Mutations in a minibinder against a CdiI C-terminal domain-containing protein

The target is a CdiI C-terminal domain-containing protein from Actinomycetes.

Target sequence: MEVASLDPPPRMRDAVGATGRITIGDFSEIFFMDLSYWGVDQYERSWRSALRHLLSGDGSISCLVSSITEPSTSNFVFTWPLYRLTEDVAVRNSILFLDELDSPFDAEQPWKSVRPRRVTDEDGDRISEWRVSIAAIREFLVGPPASSAE

Starting binder sequence: MKKIRNLYQILQIKVEEAGNDKEVLEFYDIFMDYLQKKKDEGDDDDEEEYEELLKELEELKKKI

In silico complex, binder last:
Amino acid sequence: MEVASLDPPPRMRDAVGATGRITIGDFSEIFFMDLSYWGVDQYERSWRSALRHLLSGDGSISCLVSSITEPSTSNFVFTWPLYRLTEDVAVRNSILFLDELDSPFDAEQPWKSVRPRRVTDEDGDRISEWRVSIAAIREFLVGPPASSAE
Amino acid sequence: MKKIRNLYQILQIKVEEAGNDKEVLEFYDIFMDYLQKKKDEGDDDDEEEYEELLKELEELKKKI
Repeated sequence: MEVASLDPPPRMRDAVGATGRITIGDFSEIFFMDLSYWGVDQYERSWRSALRHLLSGDGSISCLVSSITEPSTSNFVFTWPLYRLTEDVAVRNSILFLDELDSPFDAEQPWKSVRPRRVTDEDGDRISEWRVSIAAIREFLVGPPASSAE
Repeated sequence: MKKIRNLYQILQIKVEEAGNDKEVLEFYDIFMDYLQKKKDEGDDDDEEEYEELLKELEELKKKI
């Protein structure tokens, strides 16, 4: 996990945010990190908490937050849901619509808002996902955070 | 709705960086369905803003 730039991308010149990059094994994606509610440190701490939750044995489902604004005044959170499988983890890309959740969104435990894994959508089409190994997740957790101050 | 504008900007980044138009088109469709639903609910003072965002998303979708 790393921050690629503290400047917004070219098309986002008026936004308050940064361009981020997440890399876990072969999964890599560039994304917009909204900085109006969380700082970079909070995003990284949330990712590490979500990955520890996934590995703890109490959770087969977890969630990385890629972009969040104040939940009390926001309708959306961008996420990467994580589903622990037999040998690896499925990674998806999803929008959480906060006014459609069964219970209030908990930014400290975002995995509580993630629905169980479905292989196909309501139209019968396969839902796109990536796969990462448990070993790659462990390697990420032992690495230093992108904002390491030491 | 300033939060909706931020979401629109996030979708623009996904268009530019993903390299996979299918996933990006799925996100546009999901978001447009949500906005259309909110516009159709009828009592929201933001109806004109939802219409504007829907038009902007349609224009971006055409560029994919």

All structures and binding outcomes here are computed, and none has been checked by experiment.

Would the N6A design bind the target better or worse than the starting sequence?

Prediction: Worse. The mutation removes an amide from binder helix 1. Neither design can be placed reliably on the target, so contacts cannot explain the drop.

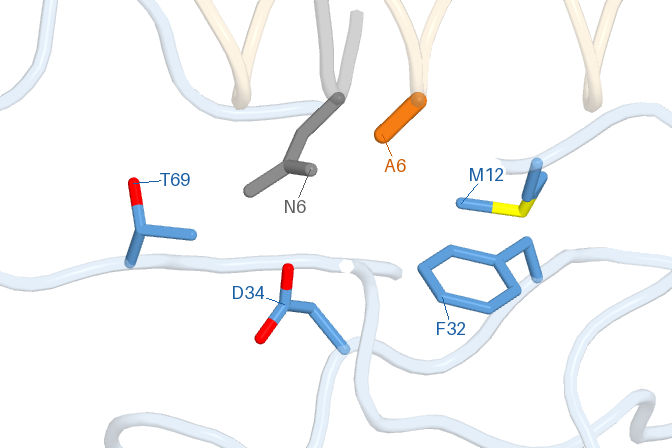
N6A with target Met12, Phe32, Asp34 and Thr69, showing the old side chain in gray, the new in orange and target residues in blue. Each close-up shows one of several predicted models, with close polar atoms joined by dashes; only those that persist from model to model count as bonds in the text.

Suppose the starting sequence takes Y34F instead. Does it bind better or worse?

Prediction: Worse; binding drops. Binder helix 2 loses a hydroxyl, but the binding position remains too uncertain to say why that matters.

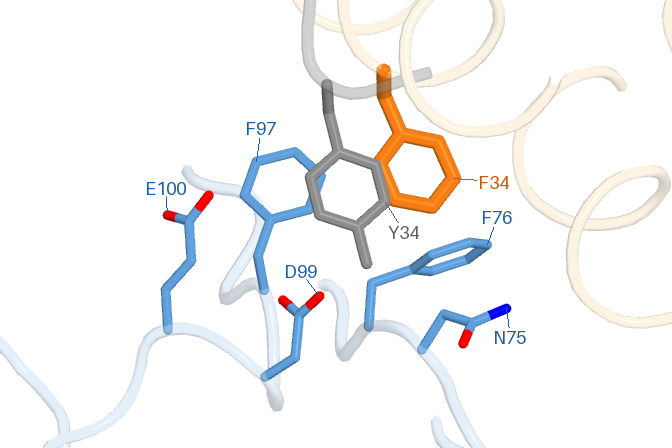
Y34F with target Asn75, Phe97, Asp99 and Glu100.

Can I4F, I10M and K38Y together be regarded as beneficial?

Prediction: No, they are detrimental. Exchanging two hydrophobic side chains in helix 1 and a charged one in helix 2 still yields no reliable placement. The starting sequence stands.

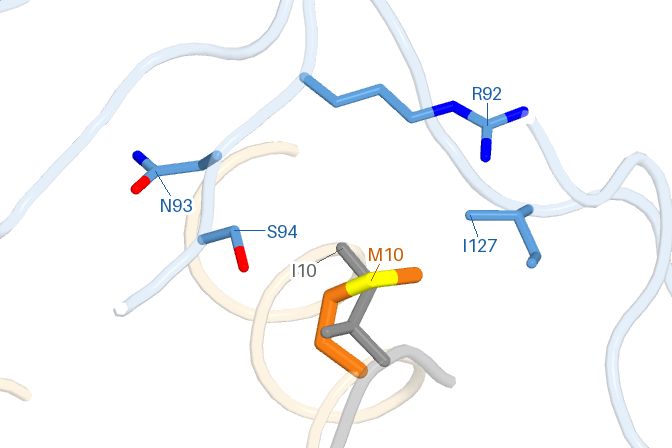
I10M, with the old binder laid onto the new pose, beside target Arg92, Asn93, Ser94 and Ile127.

Do E23Q and I30A leave binding better or worse?

Prediction: Better. The binder now has a defined placement, with helix 2 resting Gln23 against target Ser128 while Ala30 grazes target Phe97. Removing a charge or some bulk may let the helix settle. This design becomes the parent sequence, on which new mutations are made.

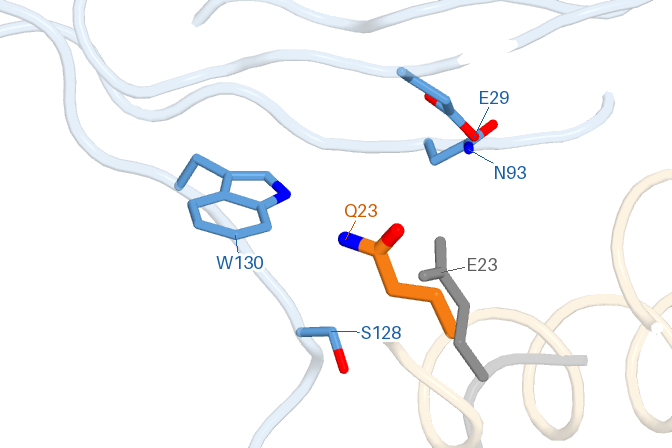
E23Q with target Glu29, Asn93, Ser128 and Trp130.

Would a design with N6L, I13F and F27M bind better or worse than the parent sequence?

Prediction: Far better. In binder helix 1, Asn6 only brushes target Met12, whereas Leu6 lies against target Phe76. Ile13 meets target Pro9 and Met12, while the larger Phe13 spans Pro9, Ile30, Phe31 and Phe32. In helix 2, Met27 keeps the old ring's contacts with target Phe78, Asn93, Ser94 and Ile95. Fuller coverage of the target's hydrophobic strands probably explains the gain, though no one mutation can be credited. All three carry forward.

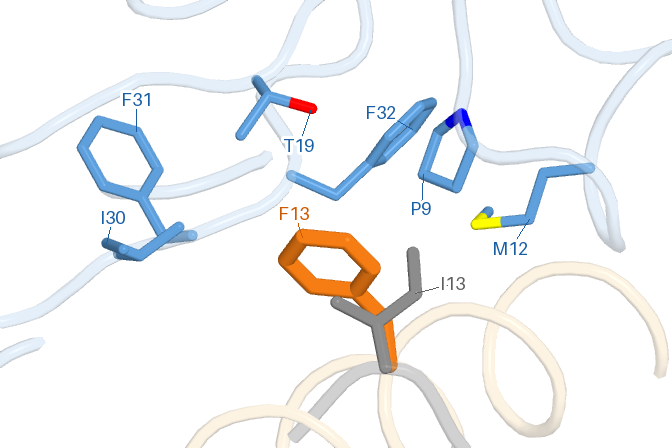
I13F with target Pro9, Met12, Ile30, Phe31 and Phe32.

Suppose the parent sequence takes K3Q. Does it bind better or worse?

Prediction: Better; binding improves. Early in binder helix 1, Lys3 touches target Thr69 and hydrogen bonds to Thr73, with a backbone hydrogen bond to Asn75. Gln3 instead hydrogen bonds to target Thr69 and Ser74. A neutral amide seems to suit this polar loop, despite a few contacts lost elsewhere. The mutation is kept.

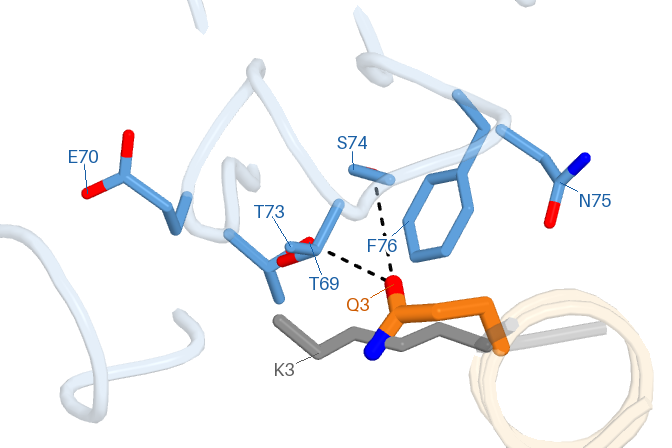
K3Q with target Thr69, Thr73, Ser74 and Asn75.

Can L7I with E16F be regarded as beneficial?

Prediction: No, the pair is detrimental. Binder Leu7 meets target Phe76, Phe78 and Phe97, but Ile7 misses Phe97. Further along helix 1, Phe16 still touches target Arg11 but cannot form the salt bridge that Glu16 makes. Either loss could contribute, and neither mutation is kept.

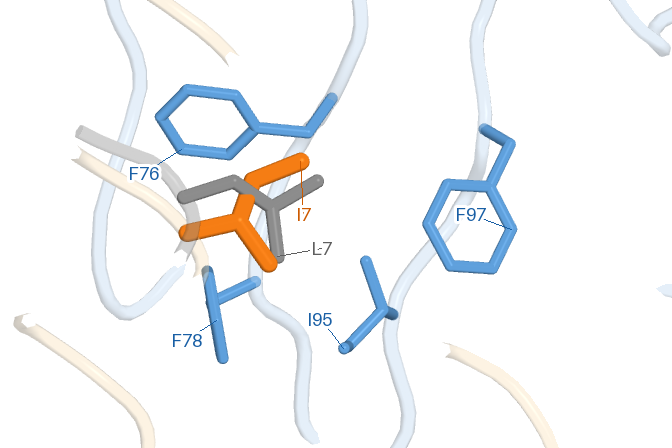
L7I with target Phe76, Phe78, Ile95 and Phe97.

Do Q3R and E26I leave binding better or worse?

Prediction: Far worse. Binder Arg3 touches target Thr69 without glutamine's hydrogen bonds. In helix 2, Glu26 lies against target Ile127 and hydrogen bonds to Ser128, whereas nonpolar Ile26 only skims Ile127. Losing polar anchors on two target loops is a likely cause. The parent sequence stays.

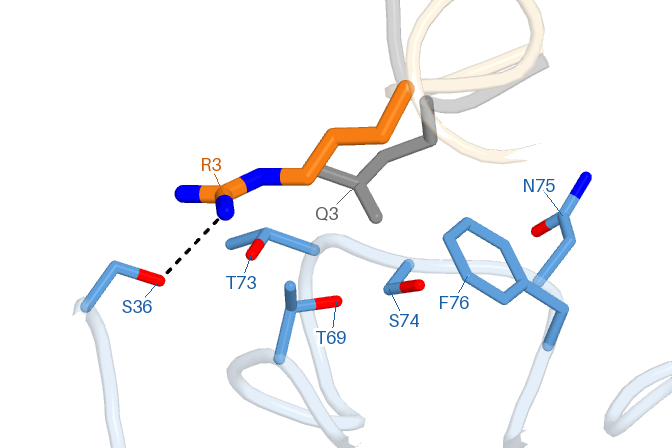
Q3R with target Thr69, Thr73, Ser74 and Asn75.

Would a design with I4L, L7M and Q12R bind better or worse than the parent sequence?

Prediction: Far worse. In binder helix 1, Leu4 has less contact with target Asn75 than Ile4 does, and Met7 meets the same three phenylalanines as Leu7. Gln12 has no lasting partner, while Arg12 lies against the similarly charged target Arg11. Looser packing or repulsion may contribute, and the set is dropped.

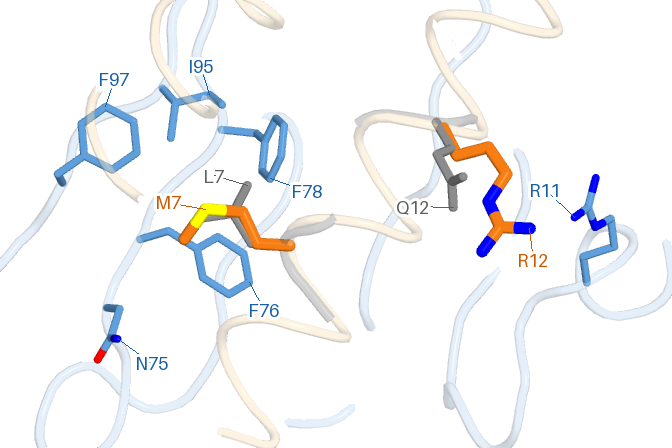
L7M and Q12R with target Arg11, Phe76, Phe78 and Phe97.

Suppose I4L and L7M come with E17H instead. Does this design bind better or worse than the parent sequence?

Prediction: Worse; binding drops. Binder Leu4 again only grazes target Asn75, which Met7 now also reaches, and His17 in helix 1 meets target Ile30 as Glu17 does. Contacts elsewhere are both gained and lost, leaving no clear cause. Nothing carries forward.

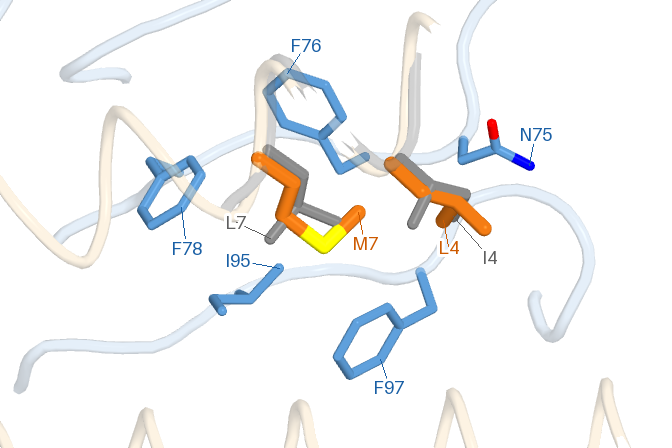
L7M and I4L with target Asn75, Phe76, Phe78 and Phe97.

Can L7M and Q12R by themselves be regarded as beneficial?

Prediction: No, they are detrimental. Binder Met7 retains leucine's partners, and Arg12 again brings positive charge near target Arg11. The drop is smaller than with I4L included, suggesting that Ile4 fits better than leucine in this setting. The parent sequence is unchanged.

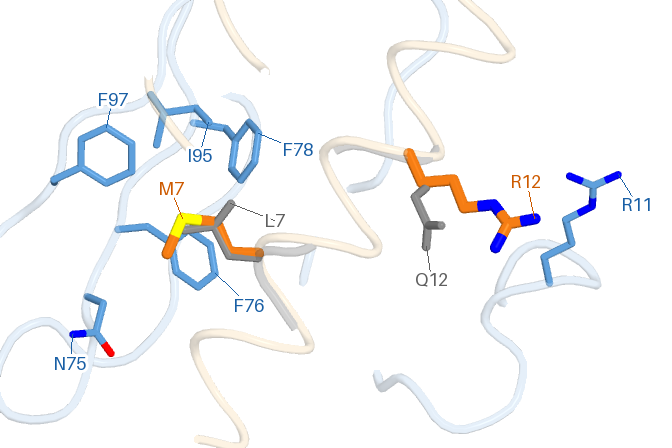
L7M and Q12R with target Arg11, Phe76, Phe78 and Phe97.

Does A18N leave binding better or worse?

Prediction: Worse. Ala18, in the loop after binder helix 1, has no steady partner, while Asn18 touches target Glu29 and hydrogen bonds to the backbone of target Ile30. These added contacts do not explain the drop, though loop strain might. Ala18 stays.

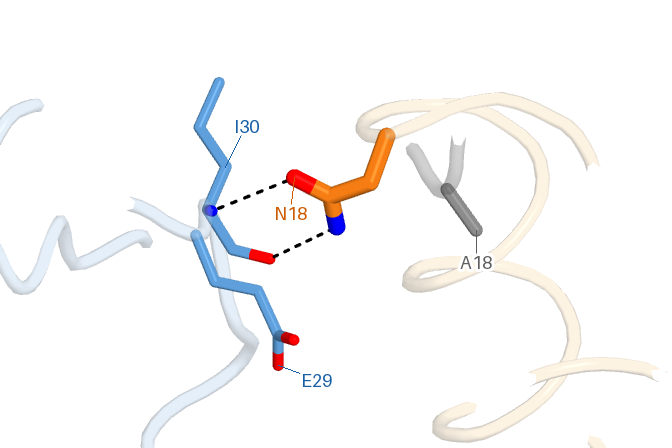
A18N with target Glu29 and Ile30.

Would a design with Y8F, Q12R and D21P bind better or worse than the parent sequence?

Prediction: Better. Binder Arg12 now hydrogen bonds to the backbone of target Arg11, which may offset their like charges. Binder positions 8 and 21 have no steady target contact before or after, although proline early in helix 2 could adjust its seating. On that helix, Gln23 gains a hydrogen bond to the backbone of target Glu129, while Glu26 loses its bonds to target Ser128. The contributions cannot be separated, and all three mutations join the parent sequence.

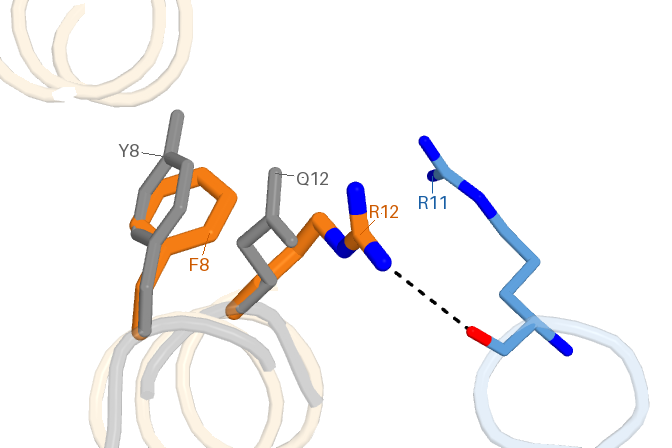
Q12R and Y8F with target Arg11.

Suppose this parent sequence takes I4L, L7M and A18N. Does it bind better or worse?

Prediction: Far worse; binding drops sharply. Local contacts offer little explanation: binder Leu4 meets target Asn75 more fully, Met7 keeps leucine's partners, and Asn18 adds target Glu29 and Ile30. The cost may be indirect, since binder Gln23 leaves target Glu129 and binder Phe31 leaves target Phe97. The set is discarded.

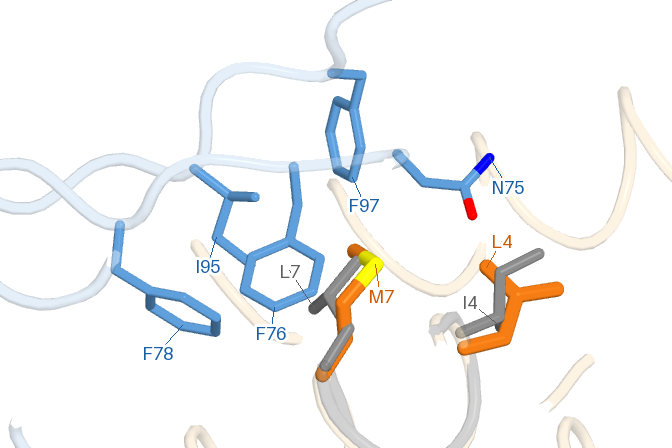
L7M and I4L with target Asn75, Phe76, Phe78 and Phe97.

Can K22E, Q23I and V24Q together be regarded as beneficial?

Prediction: No, they are strongly detrimental. In binder helix 2, Glu22 turns a glancing contact with target Ser128 into a hydrogen bond. Ile23 keeps target Trp130 and adds Asn93, but gives up Ser128 and the bond to the Glu129 backbone. Gln24 loses valine's light contacts with target Glu29 and Asn93. Helix 1 also sheds contacts with target Ser74, Phe76 and Phe97, suggesting a wider disturbance. None of the mutations is kept.

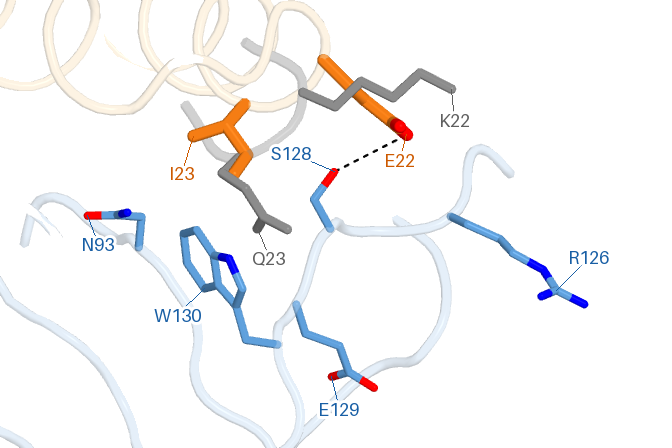
Q23I and K22E with target Asn93, Ser128, Glu129 and Trp130.

Do F13I, E16R and M27D leave binding better or worse?

Prediction: Far worse. Of the ring's many partners, binder Ile13 retains only target Pro9 and Phe32. Arg16 forfeits the salt bridge to target Arg11. Asp27 hydrogen bonds to target Asn93 but loses Phe78 and Ser94 and puts a charge against hydrophobic Ile95. Each change plausibly hurts, and the parent sequence stands.

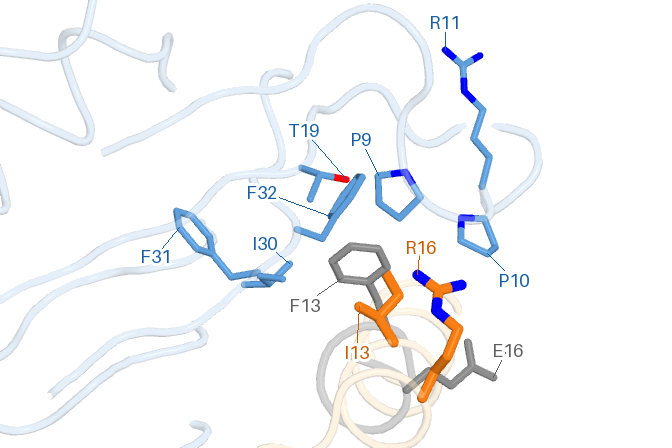
F13I and E16R with target Pro9, Arg11, Ile30 and Phe32.

Would a design with Q3K, L7A and E47K bind better or worse than the parent sequence?

Prediction: Neither; about the same. Binder Lys3 loses the hydrogen bonds to target Thr69 and Ser74, and Ala7 loses target Phe97 while keeping Phe76 and Phe78. Position 47, in helix 3, has no steady target contact either way. A new salt bridge from binder Glu26 to target Arg92, and contact between binder Phe31 and target Ile95, may compensate. The mutations are not adopted.

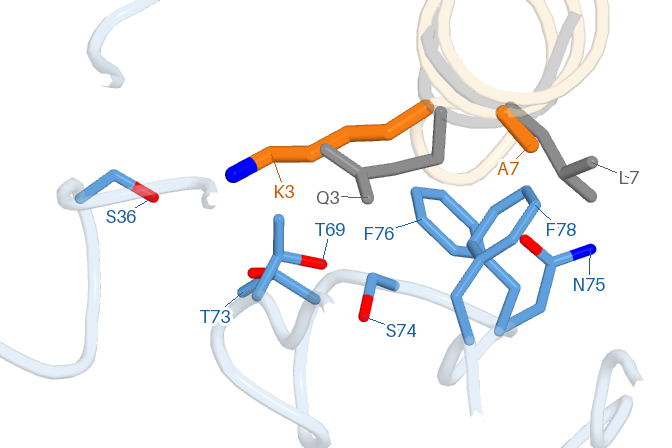
Q3K and L7A with target Thr69, Ser74, Phe76 and Phe78.

The best design overall carries K3Q, N6L, Y8F, Q12R, I13F, D21P, E23Q, F27M and I30A. Its interface is modelled with confidence, and it is predicted to bind far better than the start.

Final binder sequence: MKQIRLLFQILRFKVEEAGNPKQVLEMYDAFMDYLQKKKDEGDDDDEEEYEELLKELEELKKKI

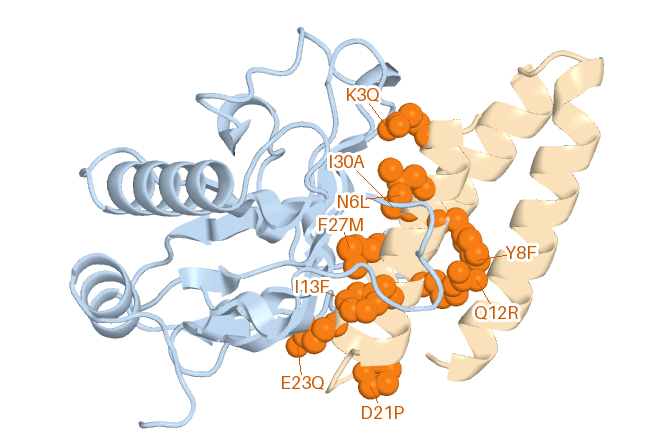
The final complex, with the target pale blue, the binder pale orange and side chains that differ from the start as orange spheres.

The predictions favor hydrophobic side chains over the target's strands. Binder Leu6, Leu7, Ile10 and Leu11 together cover target Phe32, Phe76, Phe78 and Phe97, while a large aromatic at position 13 reaches from target Pro9 to Phe32. From helix 2, flexible Met27 meets target Phe78 and Ile95, and Ala30, Phe31 and Tyr34 gather on target Phe97.

Around this core, they favor hydrogen-bonding glutamines at binder positions 3 and 23 and complementary charges: Glu16 facing target Arg11, and Lys14, Lys37 and Lys38 facing target Glu29, Glu100 and Asp99, respectively. Binder Arg12 appears in an improved design only alongside Phe8 and Pro21.

They disfavor A18N and the combinations containing I4L, L7M or L7I, although alanine at binder position 7 is tolerated in one combination. Designs also fare poorly when they shrink Phe13, replace Glu16, put a charge at position 27, or place isoleucine at position 23 or 26, though each of these warnings rests on mutations made in groups.